# Mutating an antibody Fv against a MarR family regulator

The target was a MarR family DNA-binding transcriptional regulator from Pseudomonadaceae.

Target sequence: MEAFFFGYQAFTAKADEMLARRGLSRVHQRILFFIARHPGLSVSELLGYLGVSKQALSIPLRQLMEMHLTQSVTAEDDKRKRLLGLTAEGAKLERALRREQVKLLQRAFDESGKHAVDGWLAVNKALSGTGHAAE

Starting Fv, numbered sequentially along each chain: VH: EVKLVESGGGLVKPGGSLKLSCTASGITLEVYDMSWVRQIPEKRLEWVASIDTFDEIDYPDSVKGRFTISRDNVRNILYLQMSSLRSEDTALYYCARGASFSYWGQGTLVTVSS VL: DIVMTQAAFSNPVTLGTSASISCRSTKSLLDDDDEEYLYWYLQKPGQSPQLLIYQASKRFSGVPDRFSSSGSGTDFTLRISRVEAEDVGVYYCAQDLDIEVTFGGGTKLEIK

Predicted structure:
Amino acid sequence: MEAFFFGYQAFTAKADEMLARRGLSRVHQRILFFIARHPGLSVSELLGYLGVSKQALSIPLRQLMEMHLTQSVTAEDDKRKRLLGLTAEGAKLERALRREQVKLLQRAFDESGKHAVDGWLAVNKALSGTGHAAE
Amino acid sequence: EVKLVESGGGLVKPGGSLKLSCTASGITLEVYDMSWVRQIPEKRLEWVASIDTFDEIDYPDSVKGRFTISRDNVRNILYLQMSSLRSEDTALYYCARGASFSYWGQGTLVTVSS
Amino acid sequence: DIVMTQAAFSNPVTLGTSASISCRSTKSLLDDDDEEYLYWYLQKPGQSPQLLIYQASKRFSGVPDRFSSSGSGTDFTLRISRVEAEDVGVYYCAQDLDIEVTFGGGTKLEIK
């Protein structure tokens, strides 16, 4: 139990610090991540990826737009439909957050070896089951 | 023991194509960012392609549109499809593990010559 | 495009003494969150490159503590204390501040 707790704490530490400097939290990182991977994503599709209520999304998404990290445009073929994208600054932040977590993991993989990495994958797949998890 | 073994290099004429393979053992390819880096012997190293753990792909302008990186995580193989080859693509091609290029294979030589 | 510049040769050194290898970039490698994206690699004769230093100052696992890196922004120095015969090779700096990765031309370390 302690290894999982401290491993997770180490994994999130730098990204949490970067987010906190900007008044943001992990939910904002998840929003930036899914928009980066799916340019032109609708709010409805984003809710599906995040697995949260519309109420839980509305404030964080508005905060990102007010900070000019995300943007939306009306779809040309449906004026009721809003399509989401990252601004240049939002893309820069999303990449920076992800890069730090990836570098930490890959150094840990280098030190731990294949057997440990395969075990880590198997345990995490068992924990996540059918859910759609984000960082 | 970790091994990255490149293959598929050889002699090809300008305008031709080759597909390089990097077979990984002792690591699980799918958890790493993977890259191709090339080197003219006794000369500079040049990054030519990367694929990250989310399958996002990047190339420098010198090869964009001509090279395609891909991987098969089941077979634990990284690929580089090269087309429209030029003489300046002549180099030893390495695959490299991780965002920090923490391990490099032995390389496979590509020679583009008429 | 960030250009990384190195001299092609270091001054020859006597075994057991210190060596320094310089690297300069055309743009600061420090990001908005105080991370520096400079790397050092060693390519020994007949071998593939190997990682020595990542993120400007951190030694990769298994790299002896006689290797260190200093400098910041655009000017960086790899220092090798107590040079050994096995340290002979070409030293490359590299950066990945943004998407594009670029390498210096390499500096050959020579023993007197």

All structures and effects on binding described here were predicted by computer, not measured in a laboratory.

## Heavy F54Q and heavy E56Y

Together, heavy F54Q and E56Y, in CDR-H2, were predicted to be tolerated, without benefit. Glutamine kept the phenylalanine's packing against target F33 and R98, while tyrosine replaced the glutamate's salt bridges to target R37 and R98 with packing. The starting design remained the incumbent, the basis for the next variant.

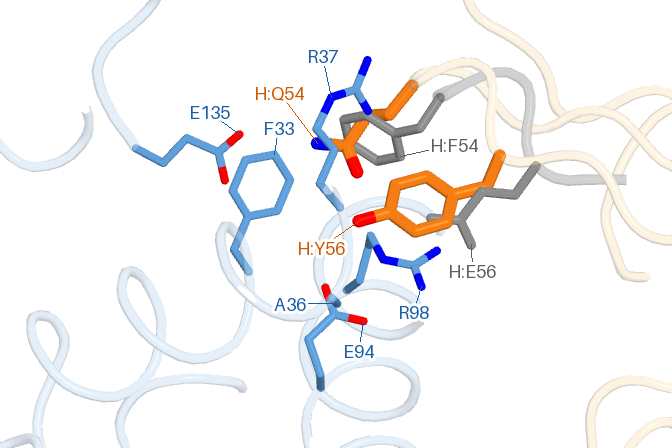
Heavy F54Q and E56Y near target F33, R37 and R98, with old side chains gray, new ones orange and target residues blue. Throughout, dashed lines are the polar contacts of just the one model drawn; the description keeps to bonds found in a majority of the models.

## Heavy Y32K

Heavy Y32K, in CDR-H1, made the modelled interaction much weaker. Tyrosine had rested against target Q106 and F109 and hydrogen-bonded to D110. Lysine formed a salt bridge with D110 but lost F109, and heavy D33 let go of target Q106. Complementary charge apparently could not replace the ring.

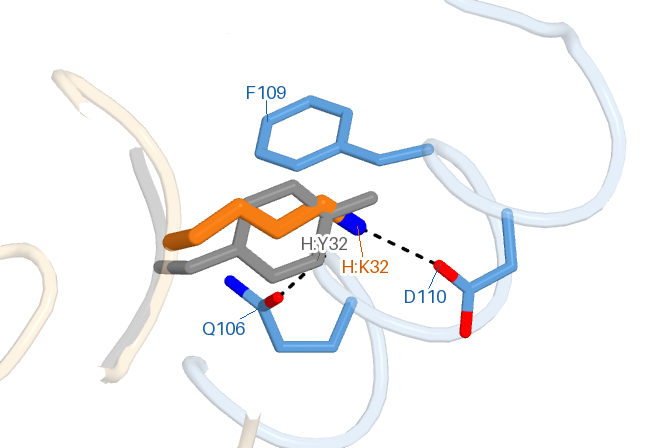
Heavy Y32K beside target Q106, F109 and D110.

## Heavy F54K

With heavy F54K, the modelled interaction hardly changed. The ring's packing against target F33, R37 and R98 disappeared, and lysine only grazed R37. The contacts did not explain why this cost so little. The incumbent stayed.

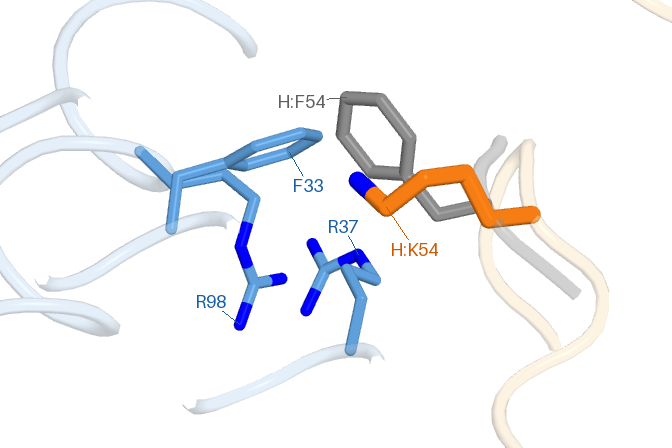
Heavy F54K beside target F33, R37 and R98.

## Heavy A99S

Heavy A99S, in CDR-H3, was predicted to be tolerated but was not adopted. Alanine had touched target K103 and hydrogen-bonded through its backbone to target Q106. Serine merely brushed them, suggesting these contacts were dispensable.

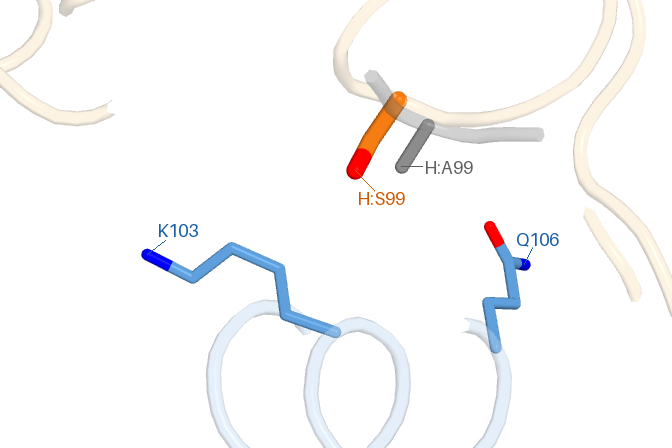
Heavy A99S near target K103 and Q106.

## Heavy G26E and light I99V

Pairing heavy G26E with light I99V left predicted binding about level and the incumbent in place. Heavy position 26, in CDR-H1, stayed at the fringe of target K114, forming no salt bridge. In CDR-L3, the shorter valine preserved isoleucine's contact with target R95.

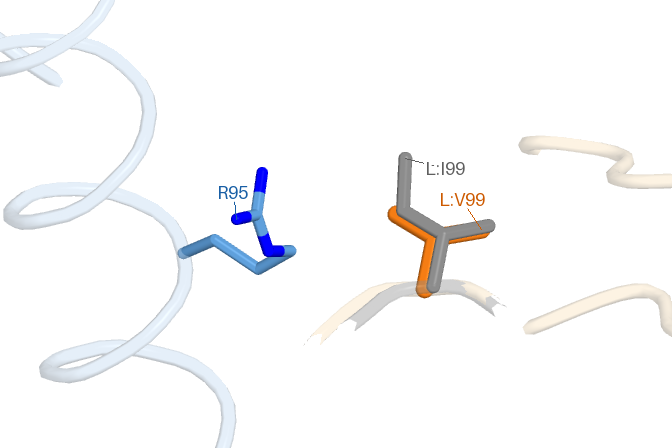
Light I99V beside target R95.

## Light F60W

Light F60W, in CDR-L2, was predicted to be neutral and was not kept. Phenylalanine had lain against target D110. The larger tryptophan also reached target R107, but the extra surface seemed to add little.

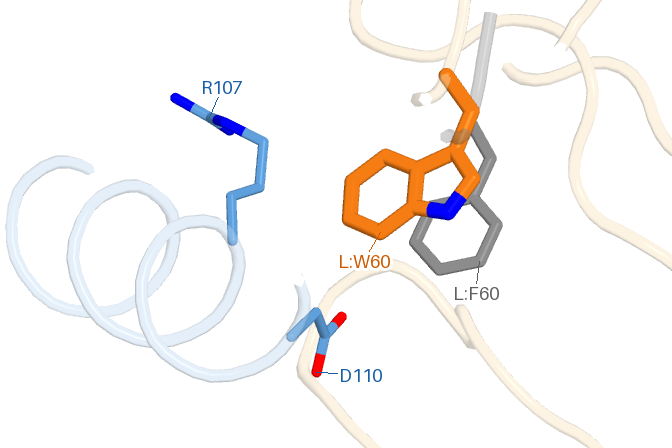
Light F60W near target R107 and D110.

## Light F60Y

Light F60Y was predicted to be advantageous, and this variant became the incumbent. Tyrosine retained the packing against target D110 and added a hydrogen bond to it. Given the tryptophan result, a hydroxyl suited to the carboxylate probably mattered more than ring size.

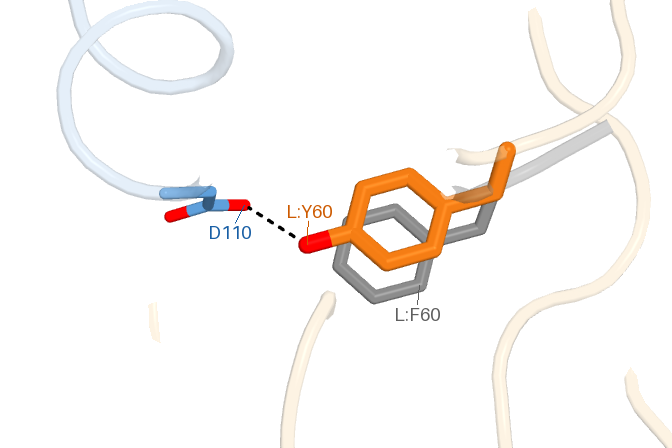
Light F60Y beside target D110.

## Light E35N

With light E35N, in CDR-L1, the modelled interaction got stronger, and the mutation was carried forward. Glutamate had formed a salt bridge with target K14 but sat near the likewise negative target E100. Neutral asparagine packed against that residue, and light D31 no longer lay close to it. Reduced repulsion plausibly outweighed the lost salt bridges, including light D34's to target R21.

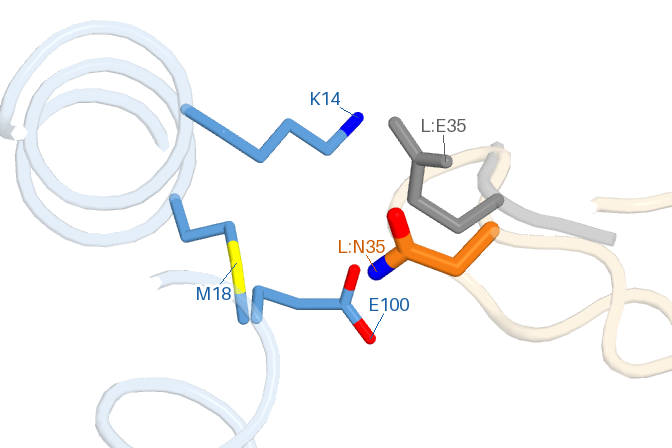
Light E35N near target K14, M18 and E100.

## Light D32T and light D96G

The combination of light D32T and D96G was predicted to be severely damaging. In CDR-L1, position 32's backbone hydrogen bond moved from target R21 to R22. In CDR-L3, glycine gave up the aspartate's salt bridge to target K103, while heavy Y32 and D33 also lost hydrogen bonds. The missing bridge may have mattered, but neither mutation was tested alone.

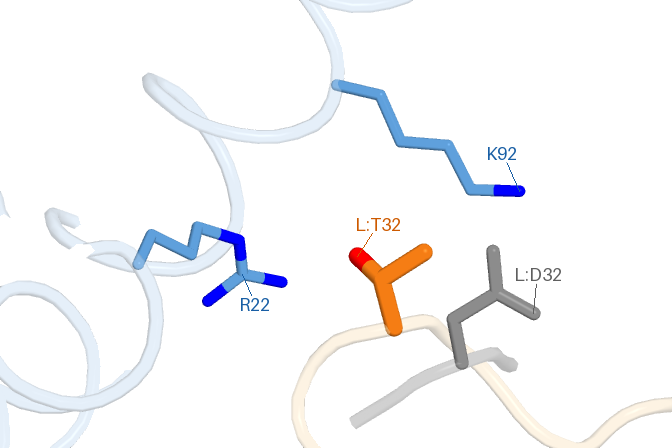
Light D32T near target R22 and K92, with the old binder overlaid on the new pose.

## Heavy D33L

Heavy D33L, in CDR-H1, weakened the modelled interaction. Aspartate had packed against target Q106 and hydrogen-bonded to it, whereas leucine scarcely reached it. The glutamine's amide seemed to need a polar partner.

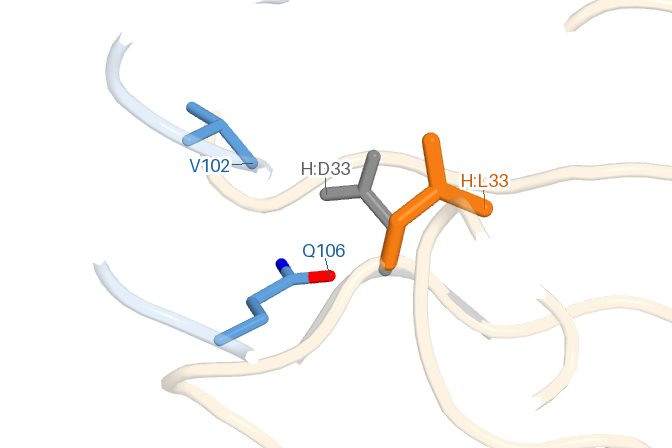
Heavy D33L near target V102 and Q106.

## Heavy Y32L

Heavy Y32L was predicted to be damaging. Leucine still touched target Q106 but lost tyrosine's packing against F109 and its hydrogen bonds to D110. Like lysine, it pointed to a preference for a ring bearing a hydroxyl.

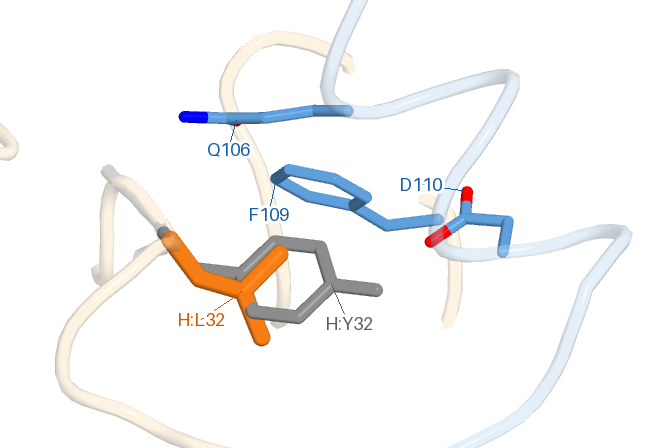
Heavy Y32L beside target Q106, F109 and D110.

## Heavy T53I

Heavy T53I, in CDR-H2, made little predicted difference, so the incumbent stood. Threonine had only skimmed target Q106, and isoleucine lay just as loosely near V102 and Q106, consistent with a peripheral position.

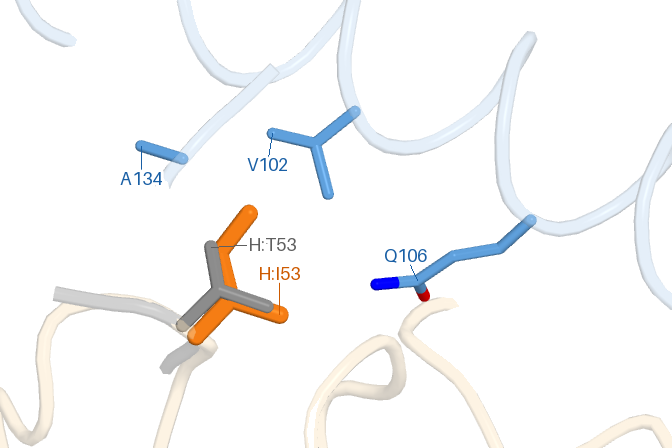
Heavy T53I near target V102, Q106 and A134.

## Heavy G26R and heavy V31I

When heavy G26R and V31I entered CDR-H1 together, the modelled interaction got weaker. Arginine, like glycine, hardly met target K114. Valine had nestled against target F109, V117 and L121, of which isoleucine kept only F109, and heavy T28 lost its hydrogen bonds to target K114 and D118. Either mutation could have unsettled the loop.

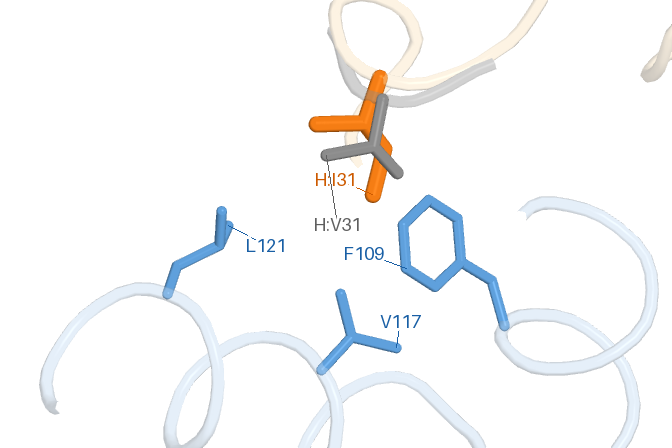
Heavy V31I beside target F109, V117 and L121.

## Heavy S100E and light Y37H

Heavy S100E with light Y37H was predicted to be advantageous, and both joined the incumbent. In CDR-H3, serine had scarcely reached target K103 and R107; glutamate packed against the first and formed a salt bridge with the second. In CDR-L1, histidine lost tyrosine's packing against target R99, while light D34 replaced light D33 in pairing with target R21. The new charge pair at R107 was a plausible cause, though neither mutation was isolated.

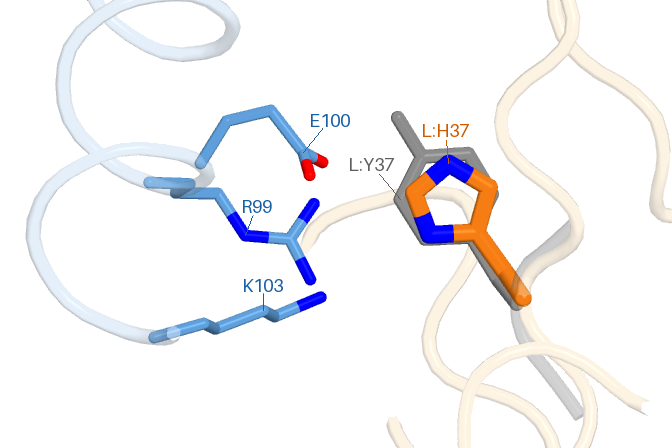
Light Y37H near target R99, E100 and K103.

## Heavy V31L and heavy E100S

Heavy V31L plus the reversion heavy E100S produced a weaker modelled interaction. Leucine kept target F109 but lost V117, L121 and the backbone hydrogen bond to Q106. Serine surrendered the salt bridge to target R107. Either set of losses could have been responsible.

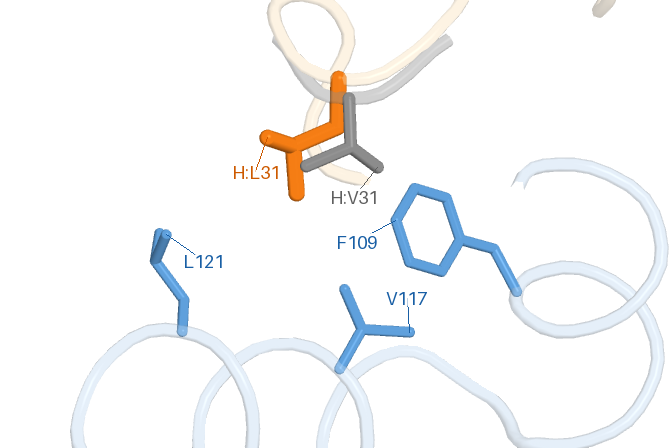
Heavy V31L beside target F109, V117 and L121.

## Light N35Q

Light N35Q was predicted to be tolerated, without displacing the incumbent. Asparagine by then hydrogen-bonded to target K14 and packed against target E100, and glutamine swapped those roles. Either neutral amide seemed to suit this spot between opposite charges.

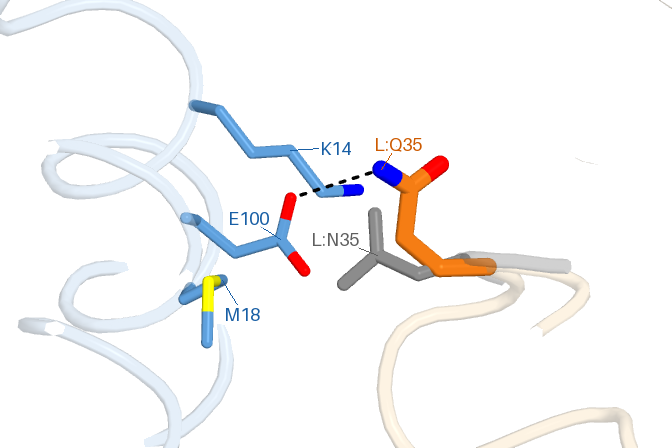
Light N35Q near target K14, M18 and E100.

## The final design and the target's preferences

The best design carried heavy S100E and light E35N, Y37H and F60Y. Its interface was confidently predicted, and its modelled interaction was much stronger than the starting design's.

Final sequence: VH: EVKLVESGGGLVKPGGSLKLSCTASGITLEVYDMSWVRQIPEKRLEWVASIDTFDEIDYPDSVKGRFTISRDNVRNILYLQMSSLRSEDTALYYCARGAEFSYWGQGTLVTVSS VL: DIVMTQAAFSNPVTLGTSASISCRSTKSLLDDDDNEHLYWYLQKPGQSPQLLIYQASKRYSGVPDRFSSSGSGTDFTLRISRVEAEDVGVYYCAQDLDIEVTFGGGTKLEIK

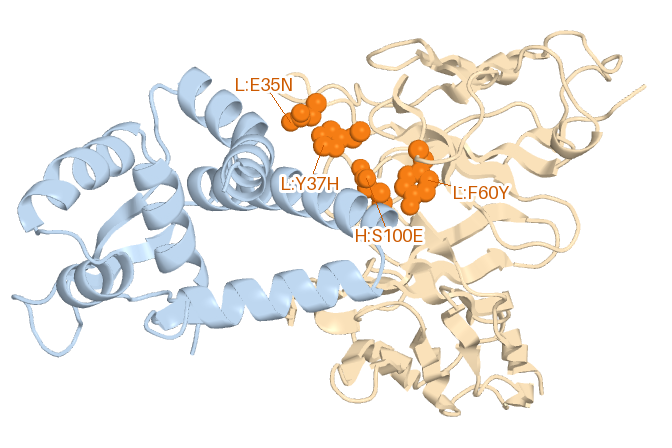
The whole final complex, with the target pale blue, the binder pale orange and side chains differing from the start as orange spheres.

The predictions favored a close fit to the target helix bearing K103, Q106, R107, F109 and D110. Single mutations supported tyrosine at heavy 32, aspartate at heavy 33 and a hydrogen-bonding tyrosine at light 60, along with a neutral amide at light 35. Paired mutations suggested, less firmly, a compact valine at heavy 31 for the hydrophobic patch, and acidic residues at heavy 100 and light 96 facing target R107 and K103. Heavy 53, 54 and 99 accepted the substitutions tried.

The predictions argued against lysine or leucine at heavy 32, leucine at heavy 33 and possibly extra bulk at heavy 31. They also discouraged negative charge at light 35, where a salt bridge to target K14 came with an acidic neighbor, target E100.